How does a small protein grip a surface that mixes greasy side chains, charged groups and exposed backbone? Nonpolar patches favor burial, but every polar group that gives up water needs a new partner. That is the problem posed by our target, a DUF779 domain-containing protein from Actinomycetes.

Here is the target: MTRSLPADVLDVLDTVLRRDNPVHRALRRQVPHLKICNRCACGCGTAFFELDTTAVERVASAGSRTVVAADAQLYTDEGECVGEVLVFTHDGYLSWLEVCSLSDEVEVTLSAARRWLQSNMDADN

And here is the starting minibinder, 67 residues long: NNNRGRNVVGQFTAERYLFRATVHQGRYFVRVFALLDNGFWELLDVVEVKREEIDAVPLEKARELLQ

Predicted complex (target, then binder):
């Protein structure tokens, strides 16, 4: 039985992995198979994944390395860059989604990142 | 007075290496990345630093790692 990812994690992954390229397409096929095995204890929203590697194909070329497969900078409504989200893969599988702060003044959580990323997408359209 | 509307987070590039500082719940970290031949960035290391050392310690660590 597969549990749904939390909405903040799912929405951010869907946004950051949206590019029309072979790597992002392959990683998007992994998303329905993800389970969260751990979250950062601080409450920022960083999420660590596990998945059944027999259920999905590995994304080629990374080997046993840990690499950044996708990222996005986080801009407030005022246009200030306050943080970033990073999608890491290990051994060609989604491994964790990290939210990082660049600011002492603005709280940067995955929930905030979700809202800012959605707002930025709407402005681009 | 180095308090722009956001924390000053250093980014330093030397050859194929990228060093990027971030803030996490009042703690500061430098992440070390290497550019791979296929264009991806590999995470090599994460080093905790003090806030006042954000610019200096990453540079010193970079020199140690690149020698």
């Amino acid at each position: 039985m597969t549990r749904s990812l939390p909405a903040d994690v799912l929405d951010v992954l869907d946004t950051v992995l949206r590019r029309d390229n072979p790597v992002h397409r392959a990683l998007r096929r992994q998303v329905p198979h993800l389970k969260i095995c751990n979250r950062c204890a601080c409450g920022c929203g960083t999420a660590f994944f596990e998945l059944d590697t027999t259920a999905v194909e590995r994304v080629a070329s990374a080997g046993s390395r840990t690499v950044v497969a996708a990222d996005a900078q986080l801009y407030t409504d005022e246009g200030e860059c306050v943080g970033e989200v990073l999608v890491f893969t290990h051994d060609g599988y989604l491994s964790w989604l990290e939210v990082c702060s660049l600011s002492d003044e603005v709280e940067v959580t995955l929930s905030a990142a979700r809202r800012w990323l959605q707002s930025n997408m709407d402005a681009d359209n | 007075n180095n308090n722009r509307g956001r924390n000053v987070v250093g980014q330093f590039t030397a050859e194929r290496y990228l060093f990027r500082a971030t803030v996490h719940q009042g703690r500061y970290f430098v992440r070390v990345f290497a550019l791979l031949d296929n264009g991806f960035w590999e995470l090599l290391d994460v080093v905790e630093v003090k806030r006042e050392e954000i610019d200096a310690v990453p540079l010193e660590k970079a020199r140690e790692l690149l020698q």

Every structure and binding effect we discuss is inferred by computation, not measured. Each trial makes swaps in the baseline, the best binder so far.

## Trial 1: Ala14 and Phe40

We begin with valine in place of Ala14 and aspartate in place of Phe40, a pair predicted to strengthen binding. Position 14, on the binder's first strand, has no lasting target contact either way. On the fourth strand, phenylalanine lies against target Val23 and Val67, while aspartate keeps only Val67. These contacts don't explain the gain, and neither swap can claim it alone. Both enter the baseline.

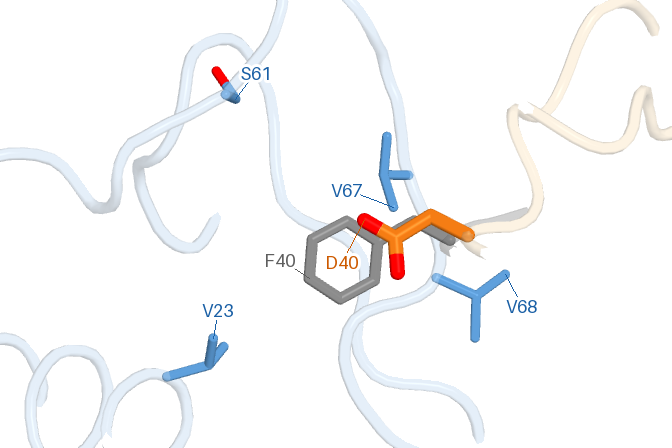
Aspartate (orange) in place of Phe40 (gray), with target Val23, Val67 and Val68 in blue. The close-ups each come from a single predicted structure, whose polar contacts are dashed; only those that persist from model to model count as bonds in the text.

## Trial 2: Leu36

With tyrosine in place of Leu36, computed binding goes down. Both third-strand side chains rest against target Arg65, but the binder shifts: its Trp41 gains target Asp71 and Leu86, while its Leu43 loses target Thr66 and Trp96. Perhaps the larger ring fits only at that cost.

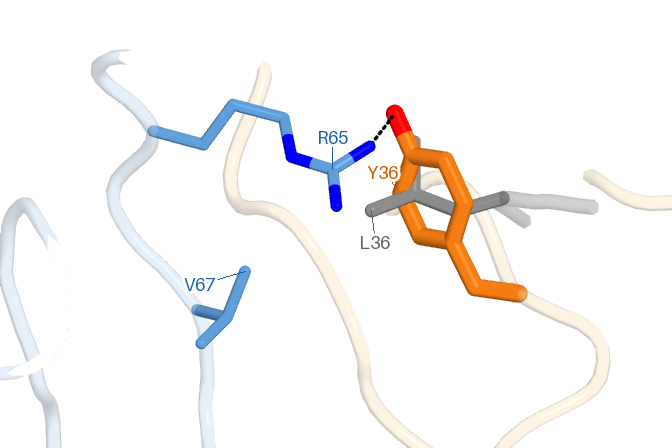
Tyrosine in place of Leu36, with target Arg65 and Val67.

## Trial 3: Glu42

Glutamine in place of Glu42 brings a large predicted loss. This fourth-strand glutamate lies along target Arg65 and forms a salt bridge with it; the variant cannot be placed reliably. Glutamine is similar in shape but neutral, which suggests that the charge matters.

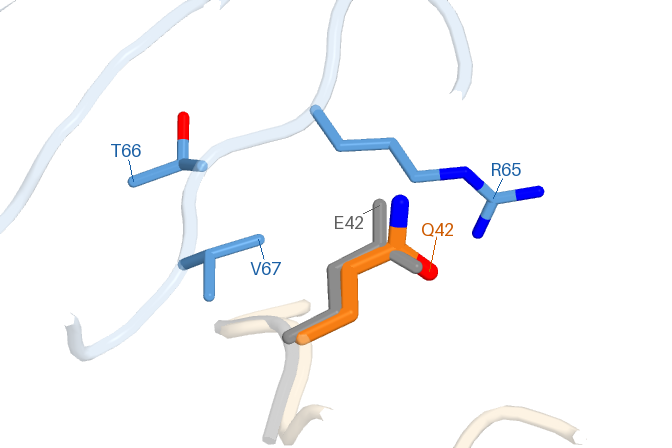
Glutamine in place of Glu42, overlaid on the baseline pose, with target Arg65, Thr66 and Val67.

## Trial 4: Thr22 and Glu42

Next, isoleucine in place of Thr22 and aspartate in place of Glu42 come out far behind in the prediction. The original residues meet target Cys100 and Arg65, respectively, and no convincing complex emerges without them. Aspartate keeps the charge and may be too short, though the second-strand isoleucine could also be responsible.

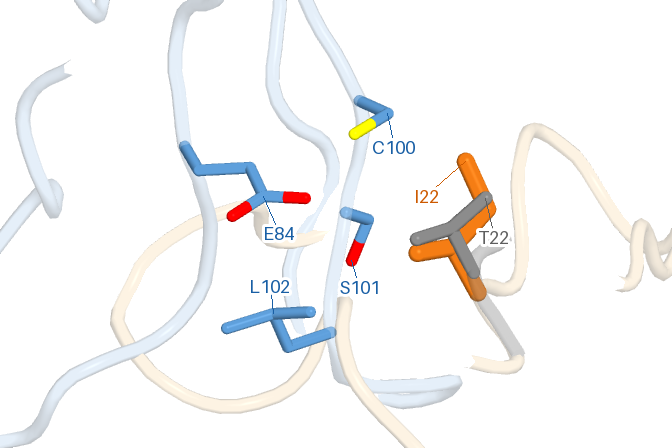
Isoleucine in place of Thr22, overlaid on the baseline pose, with target Glu84 and Cys100.

## Trial 5: Glu42

Arginine in place of Glu42 is predicted to weaken binding greatly. The binder's position becomes uncertain, plausibly because a positive side chain now faces target Arg65, turning attraction into repulsion.

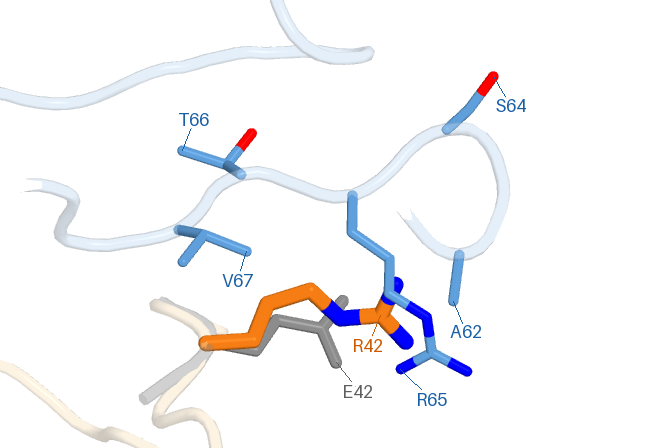
Arginine in place of Glu42, overlaid on the baseline pose, with target Ser64 and Arg65.

## Trial 6: Glu42 and Arg51

With tyrosine in place of Glu42 and histidine in place of Arg51, predicted affinity is much lower. No dependable arrangement is found. The swaps remove the salt-bridge partners of target Arg65 and Asp104, the latter supplied by the binder's helix, and we cannot separate their effects.

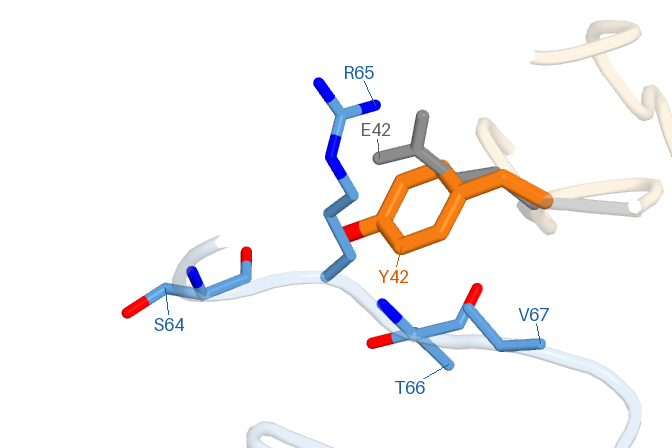
Tyrosine in place of Glu42, overlaid on the baseline pose, with target Arg65 and Thr66.

## Trial 7: Arg20

Tyrosine in place of Arg20 leaves computed binding about level. On the second strand, a salt bridge to target Glu84 becomes a hydrogen bond, and the ring leans on target Leu102, which may compensate. The baseline keeps arginine.

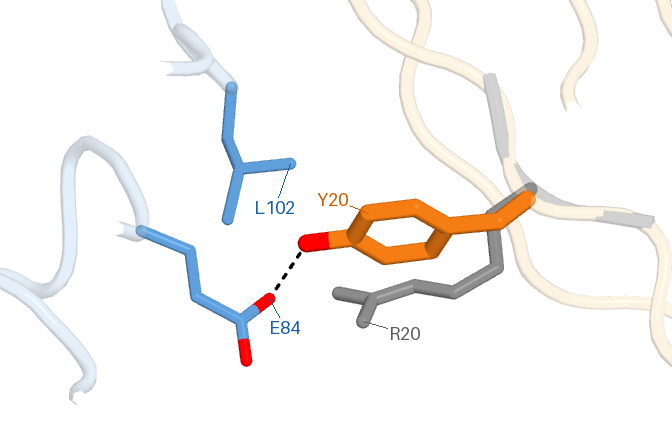
Tyrosine in place of Arg20, with target Glu84 and Leu102.

## Trial 8: Val8

Methionine in place of Val8 makes little predicted difference. Either first-strand side chain only grazes target Leu102, so the extra length apparently buys nothing. Valine stays.

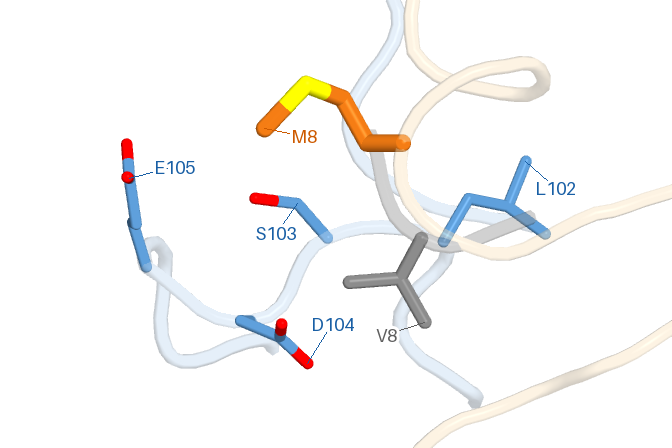
Methionine in place of Val8, with target Leu102, Ser103 and Asp104.

## Trial 9: Asn7 and Asp40

Isoleucine in place of Asn7, together with glycine in place of Asp40, gives a predicted loss. Position 7 skims the target near its Leu102 before and after. Aspartate sits against target Val67, whereas glycine merely brushes Val67 and Val68. The binder moves, and its Phe33 and Leu43 both leave target Phe88. Glycine may loosen the fourth strand, but this trial doesn't isolate it.

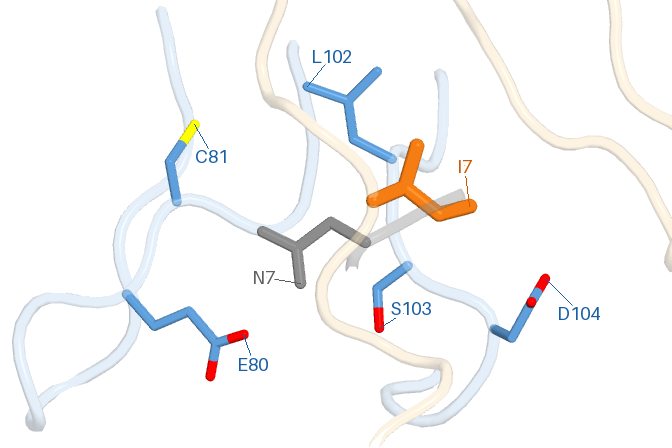
Isoleucine in place of Asn7, with target Glu80, Cys81, Leu102 and Asp104.

## Trial 10: Val23 and His24

Put glutamate in place of Val23 and valine in place of His24, and computed binding goes down sharply. In the baseline's second strand, Val23 pairs its backbone with target Ser101, and His24 touches target Cys40 and Cys100. The variant has no trustworthy placement. An added acid near target Asp104 could be the cause, as could the missing ring.

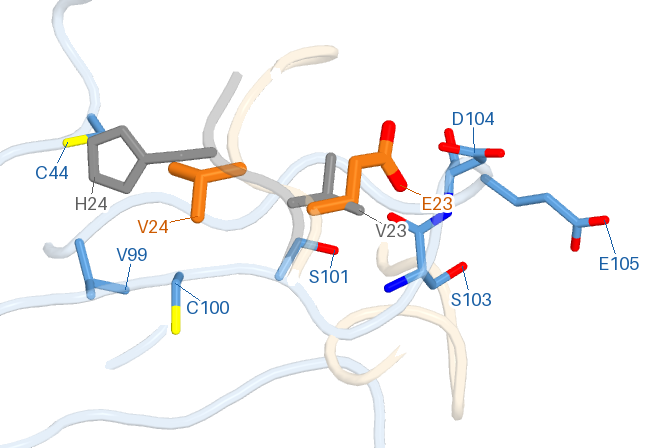
Glutamate in place of Val23 and valine in place of His24, overlaid on the baseline pose, with target Cys100, Ser101 and Asp104.

## Trial 11: Leu43

Glycine in place of Leu43 comes out far behind in the prediction. This fourth-strand leucine makes a backbone hydrogen bond with target Thr66 and nestles against Thr66, Phe88 and Trp96. With glycine, the modelled complex is unreliable, probably because the swap both removes nonpolar bulk and makes the strand more flexible.

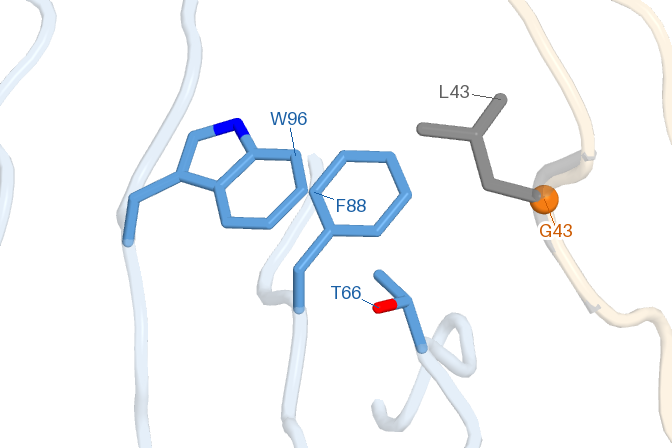
Glycine in place of Leu43, overlaid on the baseline pose, with target Thr66, Phe88 and Trp96.

## Trial 12: Trp41

With leucine in place of Trp41, predicted affinity is essentially unchanged. The backbone hydrogen bond to target Val68 survives, and leucine also presses against that residue. This fourth-strand position seems to work mainly through its backbone. We keep tryptophan.

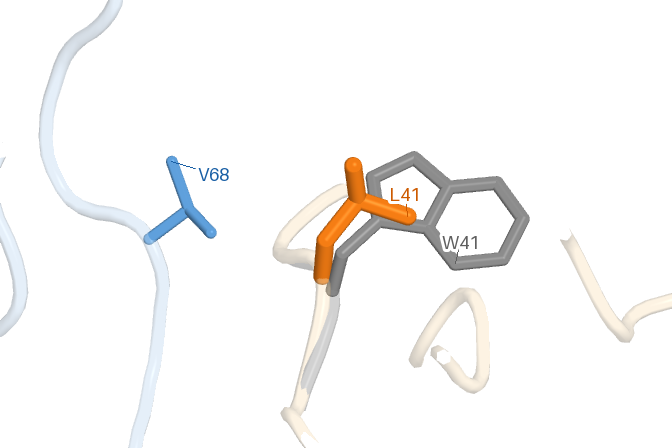
Leucine in place of Trp41, with target Val68.

## Trial 13: Val23

Histidine in place of Val23 roughly ties in the prediction. It retains the backbone pairing with target Ser101 and adds a hydrogen bond to the backbone of target Ser103. That bond may only repay the cost of shedding water. The baseline is still the design from trial 1.

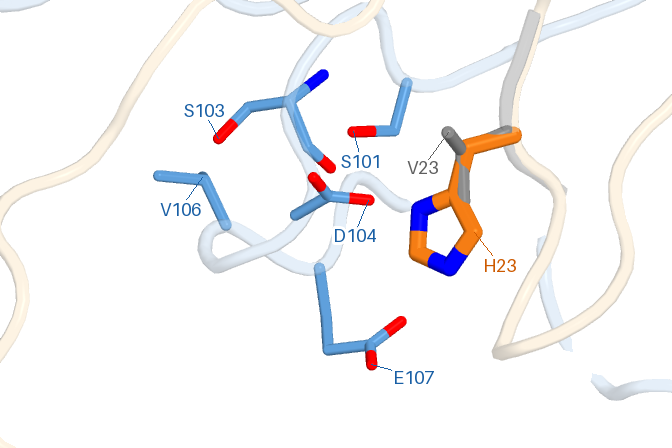
Histidine in place of Val23, with target Ser101, Ser103 and Asp104.

## Trial 14: His24

Tryptophan in place of His24 brings a large predicted gain. Histidine contacts target Cys40 and Cys100, and tryptophan keeps only Cys40, but the binder settles differently. Backbone pairing with target Ser101 passes from binder Val23 to Val8, and binder Leu36 reaches target Val67. Meanwhile, binder Val9 and Thr22 let go of target Leu102 and Cys100. The benefit may therefore come from the rearrangement more than from the ring's own contact. Tryptophan joins the baseline.

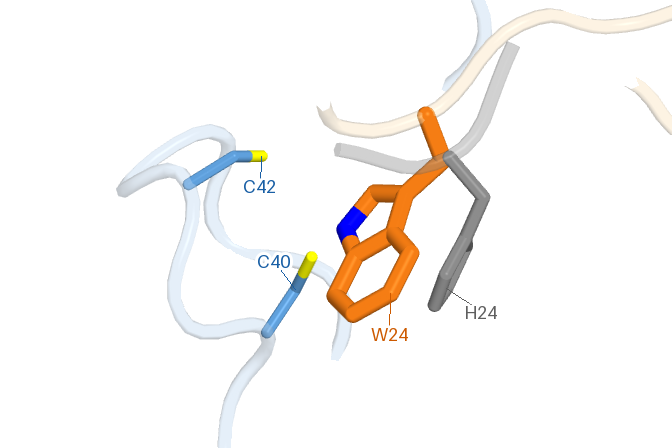
Tryptophan in place of His24, with the old binder overlaid on the new pose beside target Cys40 and Cys42.

## Trial 15: Asn7

Isoleucine in place of Asn7, now alone, is predicted to strengthen binding. In the current pose, asparagine hydrogen-bonds to the backbone of target Ser101. Isoleucine instead lies against target Ser103 and Asp104, while binder Arg6 picks up target Cys100. Its branched, strand-favoring side chain may fit this loop better. The same swap was part of a predicted loss in trial 9, with a second swap and a different pose. This time it carries forward.

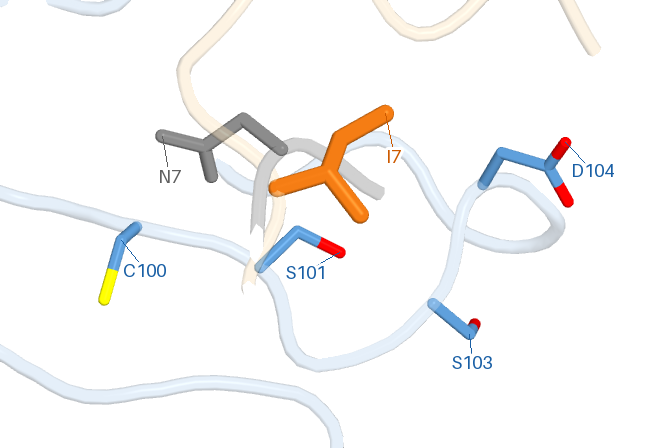
Isoleucine in place of Asn7, with target Ser101, Ser103 and Asp104.

## Trial 16: Ile7

With valine in place of Ile7, computed binding holds about steady. The shorter side chain keeps target Ser103 and loses Asp104, suggesting that the latter contact adds little. Isoleucine remains.

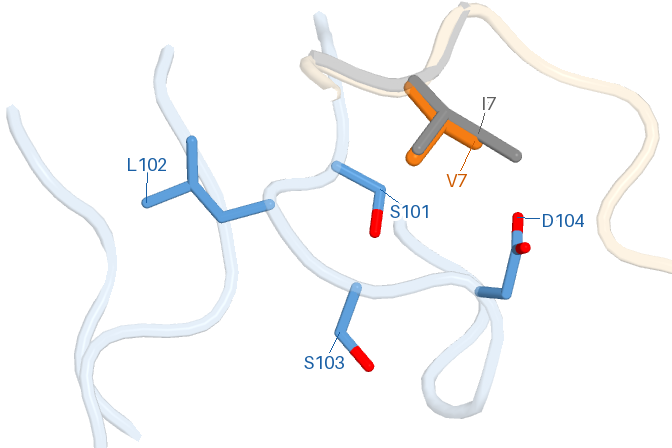
Valine in place of Ile7, with target Ser103 and Asp104.

## Trial 17: Arg31

Asparagine in place of Arg31 lowers predicted affinity. Arginine reaches from the third strand to form a salt bridge with target Glu98. Asparagine finds no lasting partner, presumably because it lacks both the length and the charge.

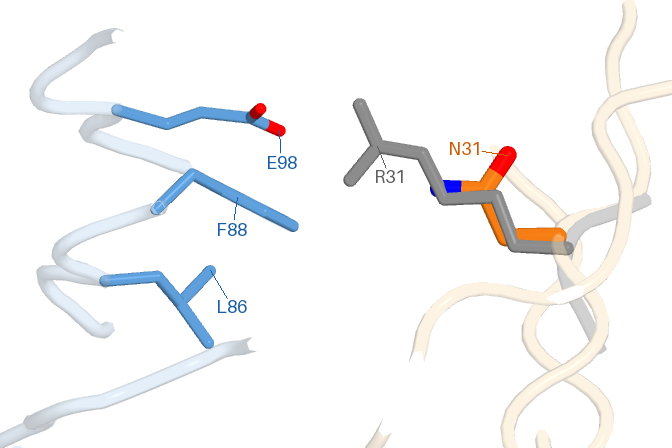
Asparagine in place of Arg31, with target Leu86, Phe88 and Glu98.

## Trial 18: Asn1 and Arg20

Tyrosine in place of Asn1 and tyrosine in place of Arg20 produce a large predicted loss. At the binder's tip, Asn1 hardly reaches target Asp104, while Arg20 bridges to target Glu84; the variant's placement is unresolved. The position 20 swap is tolerated in trial 7, but the pose has since changed, so either swap could be responsible.

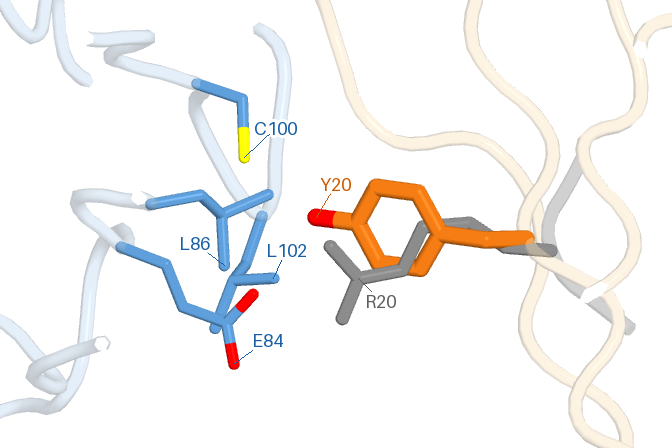
Tyrosine in place of Arg20, overlaid on the baseline pose, with target Glu84 and Leu102.

## What the target wants

The best design comes from trial 15 and is far ahead of the start in predicted binding, with a confidently modelled interface. It carries Ile7, Val14, Trp24 and Asp40.

Here is its sequence: NNNRGRIVVGQFTVERYLFRATVWQGRYFVRVFALLDNGDWELLDVVEVKREEIDAVPLEKARELLQ

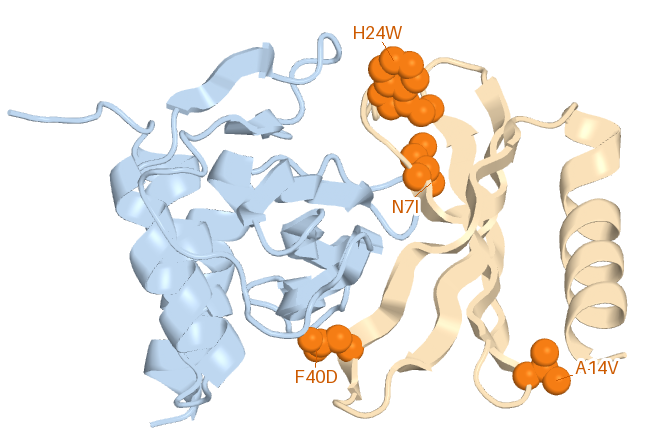
The whole final complex, with the target pale blue, the binder pale orange and side chains that differ from the start as orange spheres.

The predictions favor backbone pairing in two places: binder Trp41 and Leu43 with target Val68 and Thr66, and binder Arg6 and Val8 with target Ser101. Around these they favor long, complementary charges, most clearly binder Glu42 against target Arg65, then binder Arg31 against target Glu98. Binder Arg20 pairs with target Glu84, though its necessity is less certain.

For nonpolar contact, they favor tryptophan at binder position 24, isoleucine or valine at 7, and leucine at 36 and 43, while the untested binder Phe33 covers target Val68 and Phe88. They argue against neutralizing or reversing the charge at 42, asparagine at 31, tyrosine at 36 and glycine in the fourth strand, especially at 43. Several of these preferences come from the earlier pose, so they deserve another look whenever the binder moves.